Interviewer: What makes this site a hard chemical problem?

Designer: It is mixed. Helices, strands and loops bring greasy and aromatic side chains together with acids, lysines and exposed backbone. A binder has to cover the greasy part without stranding polar groups that need partners. The target is an ester cyclase from Bacteroidota, and the binder is a nanobody, a single antibody domain that mostly makes contact through three loops, CDR1 to CDR3. Structures and outcomes here are all computed, each outcome a prediction resting on a score of a modelled interface, not a measurement.

Interviewer: These are the two chains, each numbered sequentially from its first residue.
Target: MKKSRCAVLMLTACMFINSCSSYKQEIDLDANRDVVRHYHRIWTDGKIAELDKILAFDFVCHFINGIEWKGIEGAKYSISSHRKIFPDWNEEIVDMVSEGDKVVTRYKSTGTHQGAFEGLDSTGIKVTIYETSIYRIADGKIAEQWGFPDALSLKNQLSGKK
Starting binder: QVQLVESGGGLVQAEGSLRLSCLVSGDIPGVFNMGWYRQAPGKQREFVARINYADSTEYADSVRGRFTISKDNSKKTLYLQMGSLQPEDTAVYYCRLRFWFDYWGQGTQVTVSS

Predicted structure:
Amino acid sequence: MKKSRCAVLMLTACMFINSCSSYKQEIDLDANRDVVRHYHRIWTDGKIAELDKILAFDFVCHFINGIEWKGIEGAKYSISSHRKIFPDWNEEIVDMVSEGDKVVTRYKSTGTHQGAFEGLDSTGIKVTIYETSIYRIADGKIAEQWGFPDALSLKNQLSGKK
Amino acid sequence: QVQLVESGGGLVQAEGSLRLSCLVSGDIPGVFNMGWYRQAPGKQREFVARINYADSTEYADSVRGRFTISKDNSKKTLYLQMGSLQPEDTAVYYCRLRFWFDYWGQGTQVTVSS
Repeated sequence: MKKSRCAVLMLTACMFINSCSSYKQEIDLDANRDVVRHYHRIWTDGKIAELDKILAFDFVCHFINGIEWKGIEGAKYSISSHRKIFPDWNEEIVDMVSEGDKVVTRYKSTGTHQGAFEGLDSTGIKVTIYETSIYRIADGKIAEQWGFPDALSLKNQLSGKK
Repeated sequence: QVQLVESGGGLVQAEGSLRLSCLVSGDIPGVFNMGWYRQAPGKQREFVARINYADSTEYADSVRGRFTISKDNSKKTLYLQMGSLQPEDTAVYYCRLRFWFDYWGQGTQVTVSS
């Protein structure tokens, strides 16, 4: 009877160890999700100085059409340039998936066309598109991003096509 | 609308030089990918050179060391300086501008005679 109770306690201790390990992994994934939420907020509020806290020194964004934004300064320029065109740009995360060192977001982007963009002067048109980004997290910071906007929908909205 | 207008093409002897220009019309931010592509008769359009917002450049292996891409943001103009031209460089050369949207020029003919 004492050996059977010791065996049960040992099995219970293993279960506790596994639960603690699972809890630690979930906490790390939540931290990764939080840094990505912060990045999307910066696109919405324009607080680009906060990028120093959340981007890796060697950050790279791979955008469509072979465009790359390199480093924290590349990201700052990307965001500030975009917000000159759409000063009210807003990004709302509608889906988020994380596993390992990756976070994926699907998000709703809205803005009013208020600056020169793709050969158009300000049209005042309010646009809504959905985008997807894949993020690689390293050492608690965003190290790499792959961005996939619905550029066809944006072009059609700005040109008056649906 | 954004329009791209190439110029500077023509007939040149082997080992000669040409400078292509691409004028960008329309208001666009200075944050975009610009490049040159070419299409020889009977071949697919191929990459030649590109330059990004930070003036980082990339070249096809076939032109590296002979061609130089540059831009002048104040003139809204992209350049391709072509040196040591060979008959294999004969093609229609296209300017390309890429940001959210993708634009092509109408092309300029370069013919290198042997």

Interviewer: The first step makes three changes: I to Y at position 28 in CDR1, N to E at position 52 in CDR2 and F to I at position 99 in CDR3. I'm curious whether the trio is predicted to leave the target bound more firmly than the starting design does.

Designer: No, less firmly by prediction, so the start remains the current lead. Neither binder has a placement the model trusts, so no contacts can explain the result, and the three changes can't be separated.

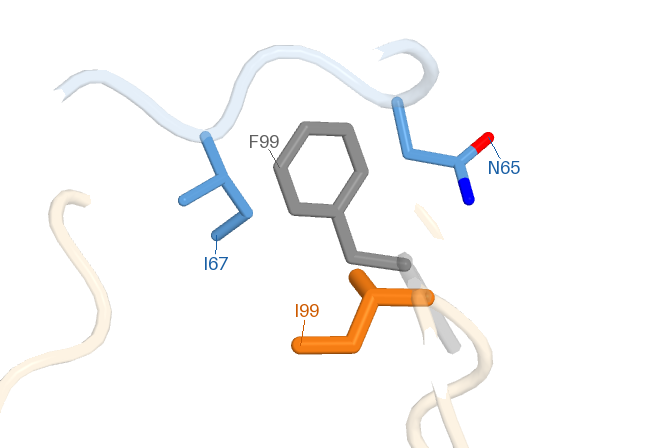
The F to I change at position 99, with the old side chain in gray, the new one in orange, and target residues N65 and I67 in blue. Here and below, any dashes link polar atoms that lie close in one sampled model; the text goes by what most predictions agree on, which may be fewer bonds.

Interviewer: Next, R to K at position 98, in CDR3. Is this variant predicted to be the better binder?

Designer: No, it is predicted worse, and the current lead stays. The positive charge is kept, so charge alone doesn't seem to be what matters here. With no reliable placement, the contacts can't say more.

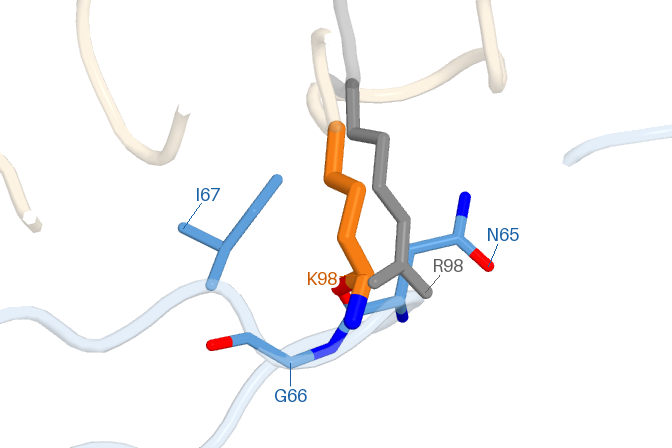
The R to K change at position 98, near target residues N65, G66 and I67.

Interviewer: Then I to L at position 28 in CDR1, with R to F at position 98 and F to M at position 101, both in CDR3. May I ask whether this variant is predicted to bind less or more avidly than the current lead?

Designer: Less avidly, as modelled, and it is set aside. All three new side chains are greasy, but the placement is again uncertain, so blame can't be assigned to any one of them.

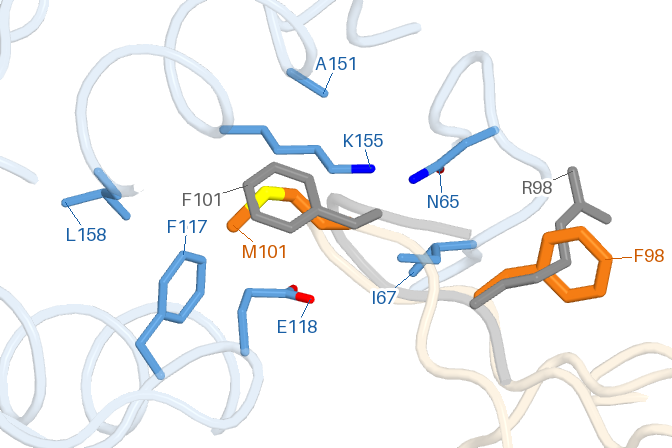
The changes R to F at position 98 and F to M at position 101, near target residues N65, I67, F117, E118, A151, K155 and L158.

Interviewer: Now F to I at position 101 on its own. Is it expected to reduce how well the binder holds on?

Designer: Yes, the predicted hold is reduced, and the lead doesn't change. Isoleucine is greasy but has no flat ring, which may be what is missed. That is an inference from chemistry, since no dependable contacts are modelled.

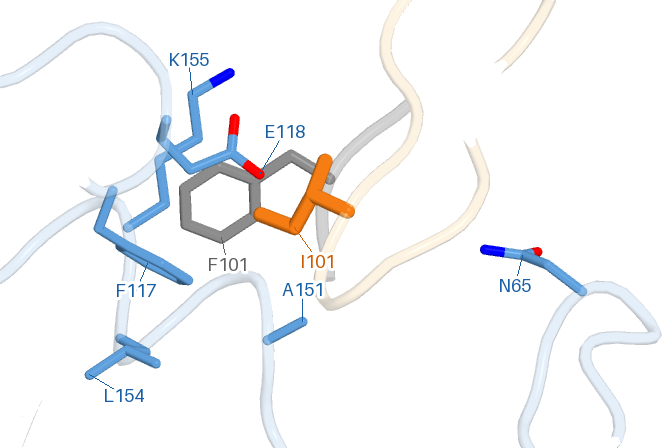
The F to I change at position 101, near target residues N65, F117, E118, A151, L154 and K155.

Interviewer: Back at position 98, R to Q. Does the model have this variant binding more tightly or more loosely than the current lead?

Designer: More tightly, by prediction, and it becomes the current lead. Q98 now rests against the target's N65. Glutamine is polar and uncharged, so it plausibly suits another amide side chain, though R98 has no trusted contacts to compare.

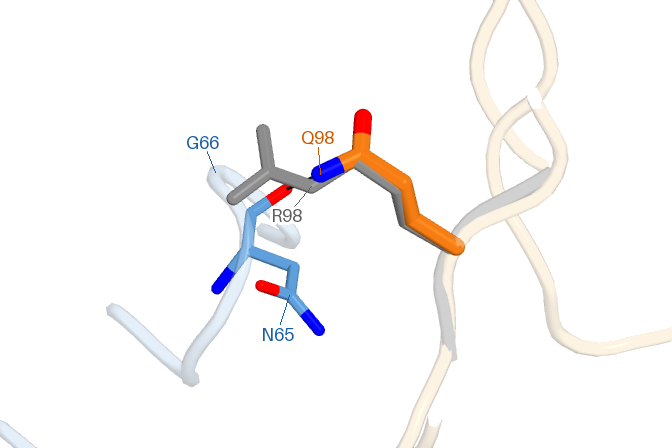
The R to Q change at position 98, near target residues N65 and G66.

Interviewer: F to Y at position 32, in CDR1, adds one hydroxyl. True or false: it is predicted to make the binder weaker.

Designer: False. It is predicted to be far stronger, and it takes over as the current lead. F32 has no lasting contact, and Y32 only grazes the target's I67. Elsewhere, V31 reaches S78, D102 settles on N65, and the backbone of F101 hydrogen-bonds to N65. D27 gives up a backbone pairing with G119 but also moves away from D121, a fellow acid. The hydroxyl may help at a partly polar edge, but the local contacts don't account for so large a gain.

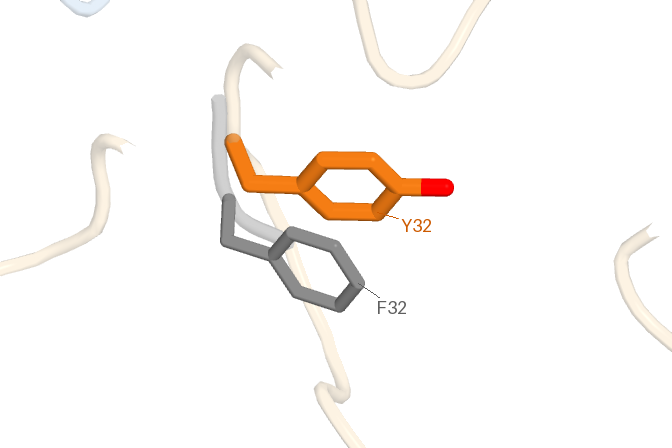
The F to Y change at position 32, where no target residue is close enough to be drawn.

Interviewer: Y to F at position 53, in CDR2, takes a hydroxyl away. I'm curious whether it is predicted to bind more firmly than the current lead.

Designer: No, far less firmly by prediction, so Y53 stays. Both rings lie against the target's W69 and Y77, so greasy contact isn't what differs. The missing hydroxyl is the likely cause, though no hydrogen bond from it is modelled. The variant also loses the F101 backbone bond and the D102 contact at N65.

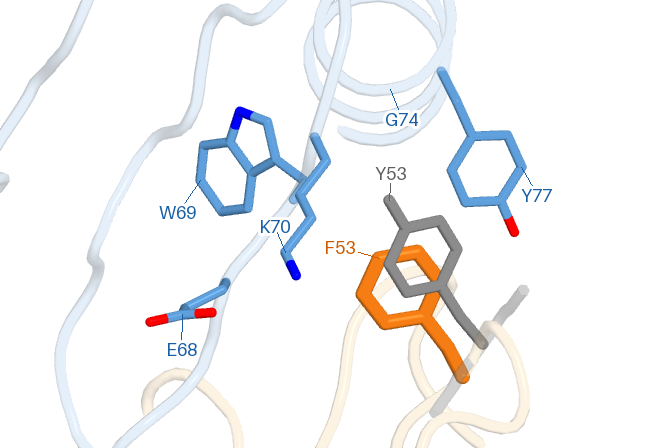
The Y to F change at position 53, near target residues E68, W69, K70, G74 and Y77.

Interviewer: F to G at position 99 strips a whole ring from CDR3. Is this variant predicted to be the better binder?

Designer: No, it is predicted comparable, and the current lead stays. F99 touches the target's F117 and E118, and G99 can't. Yet the backbone at 99 keeps its hydrogen bond to N65, which may be why so little is lost. P29 also picks up contact with E118.

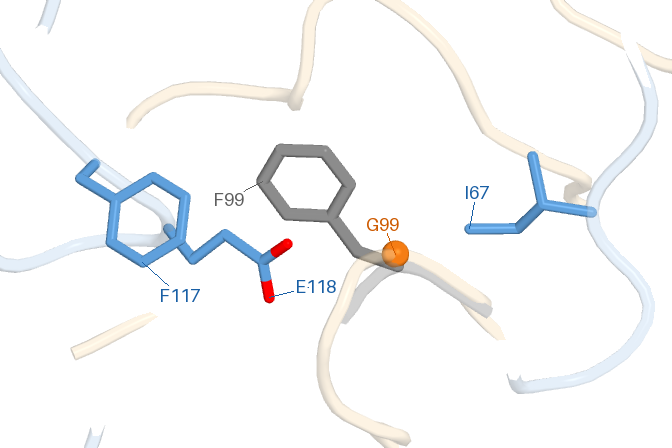
The F to G change at position 99, near target residues I67, F117 and E118.

Interviewer: D to H at position 102, also in CDR3. May I ask whether it is predicted to bind less or more avidly?

Designer: Far less avidly, in the model, and it is dropped. This is surprising locally: D102 only rests on the target's N65, while H102 rests there and hydrogen-bonds to it. However, V31 loses I67 and S78, and D27 ends up close to the like-charged D121. Losing the acid may matter, but the contacts at 102 don't show why.

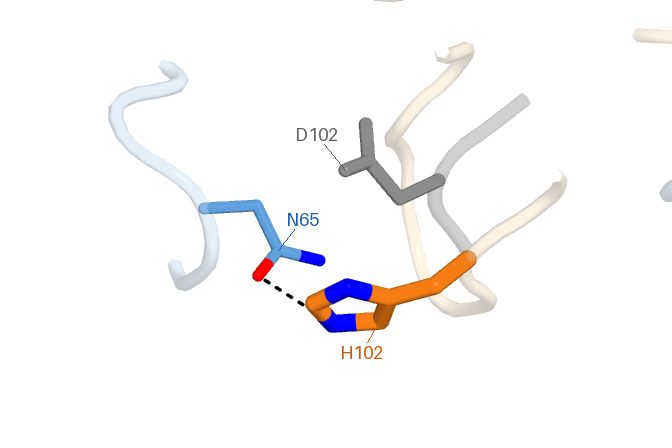
The D to H change at position 102, near target residue N65.

Interviewer: N to Q at position 33, in CDR1, lengthens the side chain by one carbon. Is it expected to reduce the binder's hold?

Designer: No, the predicted hold is about the same, and the lead is kept. N33 hydrogen-bonds to the backbone of the target's G66, whereas Q33 lies against I67 instead. The longer chain probably trades one modest contact for another. F101 and D102 lose contacts, while V2, D27 and I28 gain some.

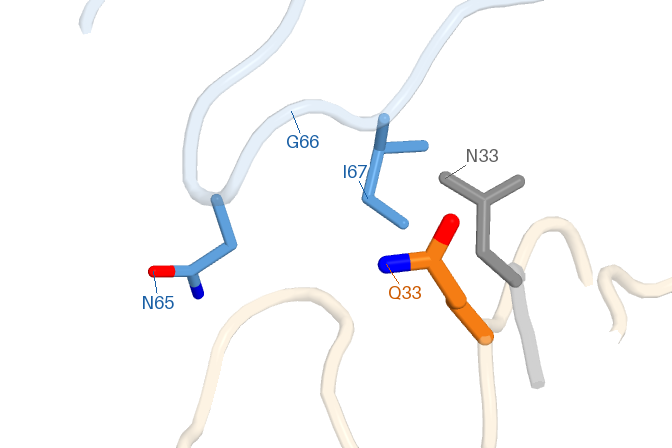
The N to Q change at position 33, near target residues N65, G66 and I67.

Interviewer: Y to W at position 53 now, a bigger ring system in CDR2. Is it predicted to bind more tightly or more loosely than the current lead?

Designer: Neither; it is predicted to bind about as well, so Y53 remains. W53 keeps W69 and Y77, adds G74, and its side chain hydrogen-bonds to the backbone of E68. Tryptophan, like tyrosine, pairs an aromatic surface with a polar group, which may be why it is tolerated.

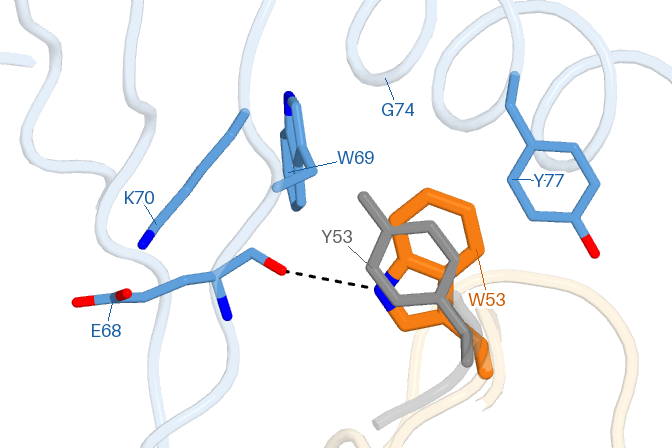
The Y to W change at position 53, near target residues E68, W69, K70, G74 and Y77.

Interviewer: Three changes together: Y to R at position 53 in CDR2, with D to L at position 102 and Y to F at position 103 in CDR3. True or false: the set is predicted to weaken the binder.

Designer: True, it is predicted far weaker, and the lead stands. The model no longer places the binder with confidence. In the lead, Y53 covers W69 and Y77, D102 touches N65, and Y103 hydrogen-bonds to E118. The set removes an aromatic, an acid and a hydroxyl at once, so no single loss can be blamed.

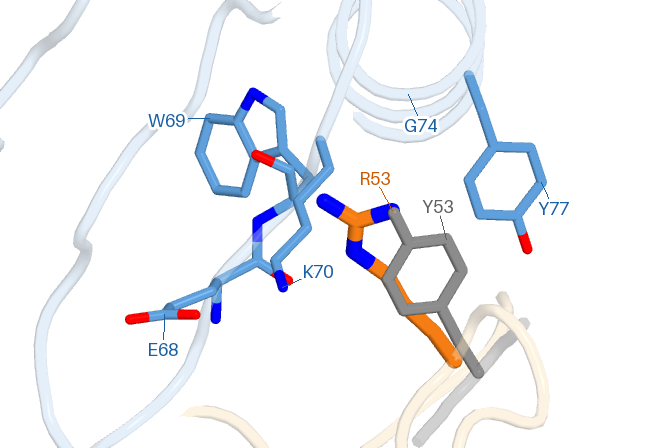
The Y to R change at position 53, laid onto the earlier design's pose near target residues E68, W69, K70, G74 and Y77.

Interviewer: F to A at position 101, cutting the CDR3 ring down to a methyl. I'm curious whether it is predicted to bind more firmly than the current lead.

Designer: No, far less firmly by prediction, and F101 stays. The ring lies against the target's E118, A151 and K155. A101 keeps only a backbone hydrogen bond, now to E118 instead of N65, and the whole pose shifts. Alanine is probably too small to cover that surface.

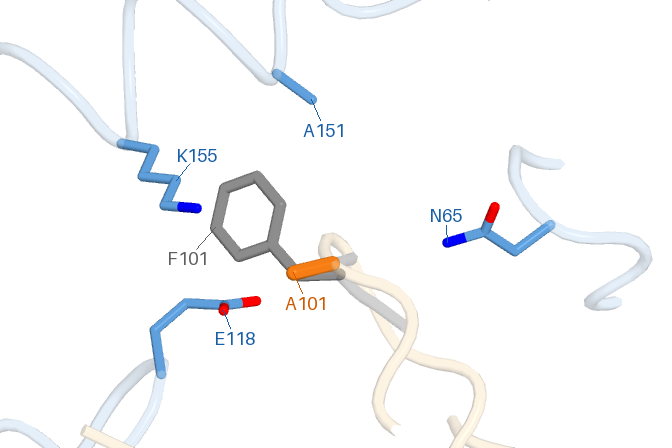
The F to A change at position 101, near target residues N65, E118, A151 and K155.

Interviewer: P to S at position 29 in CDR1, S to D at position 56 in CDR2, and F to G at position 99 in CDR3, all together. Is this variant predicted to be the better binder?

Designer: Yes, it is predicted better, and it becomes the current lead. S29 gives up P29's contacts with I85 and A116, D56 touches nothing steadily, and G99 keeps its backbone bond to N65. The pose shifts, bringing V2 onto G119 and L120 and pairing the backbones of G26 and G119. G99 alone was roughly neutral, so the gain seems to need the other changes, but their shares are unknown.

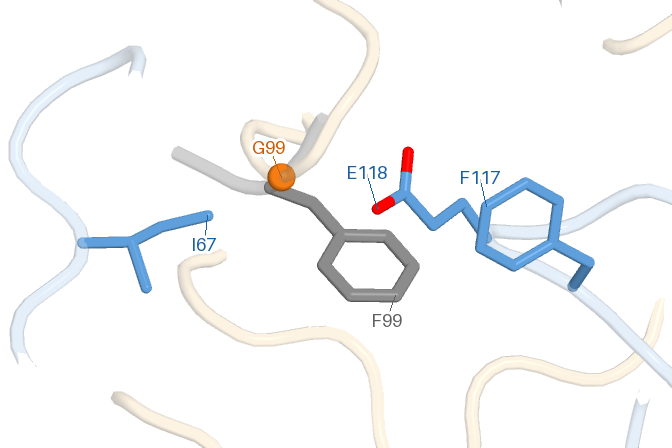
The F to G change at position 99, near target residues I67, F117 and E118.

Interviewer: F to E at position 101 puts an acid where the ring sits. May I ask whether it is predicted to bind less or more avidly?

Designer: Far less avidly, as computed, and it is rejected. In this lead F101 nestles among the target's F117, A151, L154, K155 and L158. E101 forms a salt bridge with K155 but loses the greasy neighbours. One charge pair probably can't repay that.

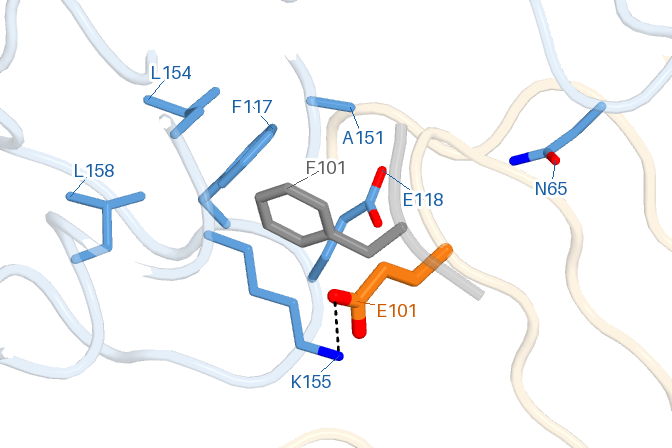
The F to E change at position 101, near target residues N65, F117, E118, A151, L154, K155 and L158.

Interviewer: Y to F at position 53 again, this time on the newer lead. Is it expected to reduce the hold?

Designer: Yes, the predicted hold is plainly reduced, and Y53 is kept. The ring still covers W69 and Y77, so the lost hydroxyl is again the likely cause. Q98 and W100 also lose hydrogen bonds at N65.

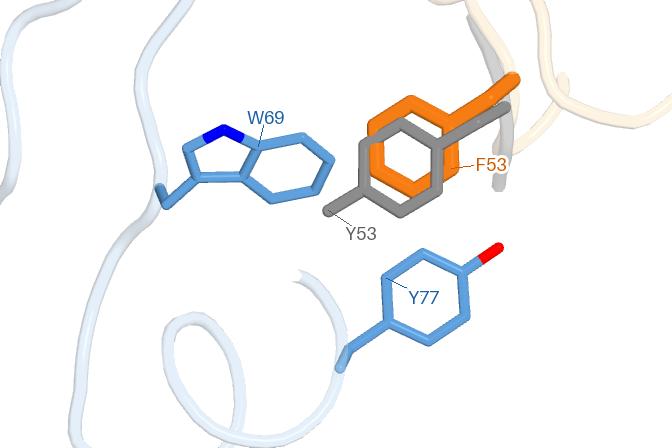
The Y to F change at position 53, near target residues W69 and Y77.

Interviewer: S to A at position 29 and N to Q at position 33, both in CDR1, with Q to R at position 98 in CDR3. Is the trio predicted to bind more tightly or more loosely?

Designer: Neither; it is predicted about equal, and the lead is unchanged. Positions 29 and 33 make no steady contact before or after. R98, like Q98, touches N65 and hydrogen-bonds to its backbone through the side chain. Both are long and polar, which may be enough in this pose.

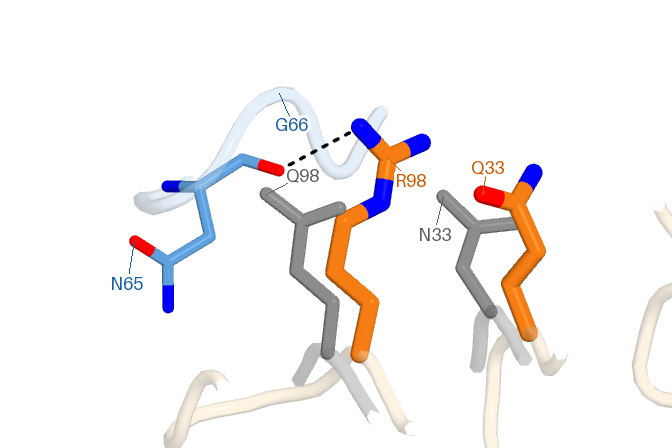
The changes Q to R at position 98 and N to Q at position 33, near target residues N65 and G66.

Interviewer: G to N at position 30 and V to W at position 31 in CDR1, with G to R at position 99 in CDR3. True or false: this makes a weaker binder, by prediction.

Designer: True, it is predicted weaker, and the lead holds. N30 loses a faint touch on Y77, and W31 stays on E118 as V31 does. R99 reaches F117 and E118 but gives up the backbone bond to N65. The G26 pairing with G119 goes too. Bulk in these loops may disturb the fit, but the three changes can't be separated.

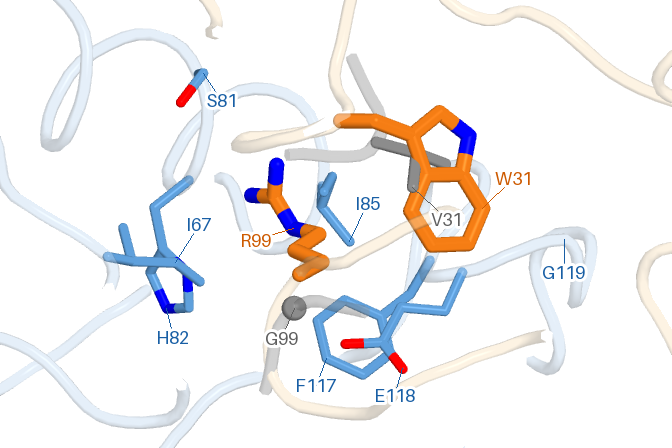
The changes G to R at position 99 and V to W at position 31, near target residues I67, S81, H82, I85, F117, E118 and G119.

Interviewer: So which design finishes as the best?

Designer: The one carrying S29, Y32, D56, Q98 and G99, predicted to be far better than the start, with a confidently modelled interface.
Final binder: QVQLVESGGGLVQAEGSLRLSCLVSGDISGVYNMGWYRQAPGKQREFVARINYADDTEYADSVRGRFTISKDNSKKTLYLQMGSLQPEDTAVYYCRLQGWFDYWGQGTQVTVSS

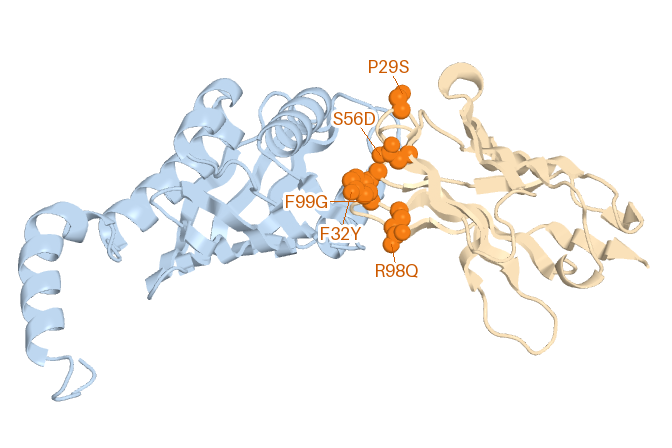
The whole final complex, with the target in pale blue, the binder in pale orange, and the side chains that differ from the start as orange spheres.

Interviewer: What does this target want from a binder?

Designer: The predictions favor a large aromatic at 101, set against A151, L154 and L158 of the target. Isoleucine, alanine and glutamate each do worse there alone. W100 was never varied, but it touches the most target residues, including F63, F117 and I129, so it looks central.

At 53, they favor an aromatic with a polar group: tyrosine or tryptophan over W69 and Y77, not phenylalanine. At 32, tyrosine beats phenylalanine, and in the final model its side chain hydrogen-bonds to the backbone of E68. Keep the acid at 102, since histidine is much worse, even though the reason is unclear.

Other positions are looser. Glutamine at 98 helps early, but arginine later does about as well alongside two other changes. Position 33 accepts asparagine or glutamine. Glycine at 99 is fine, and its backbone bond to N65 seems worth protecting. The benefit of S29 and D56 is unproven individually.

What to avoid is trading greasy cover for a single polar contact. The salt bridge from E101 and the hydrogen bond from H102 both look attractive, and both variants are predicted to be far worse.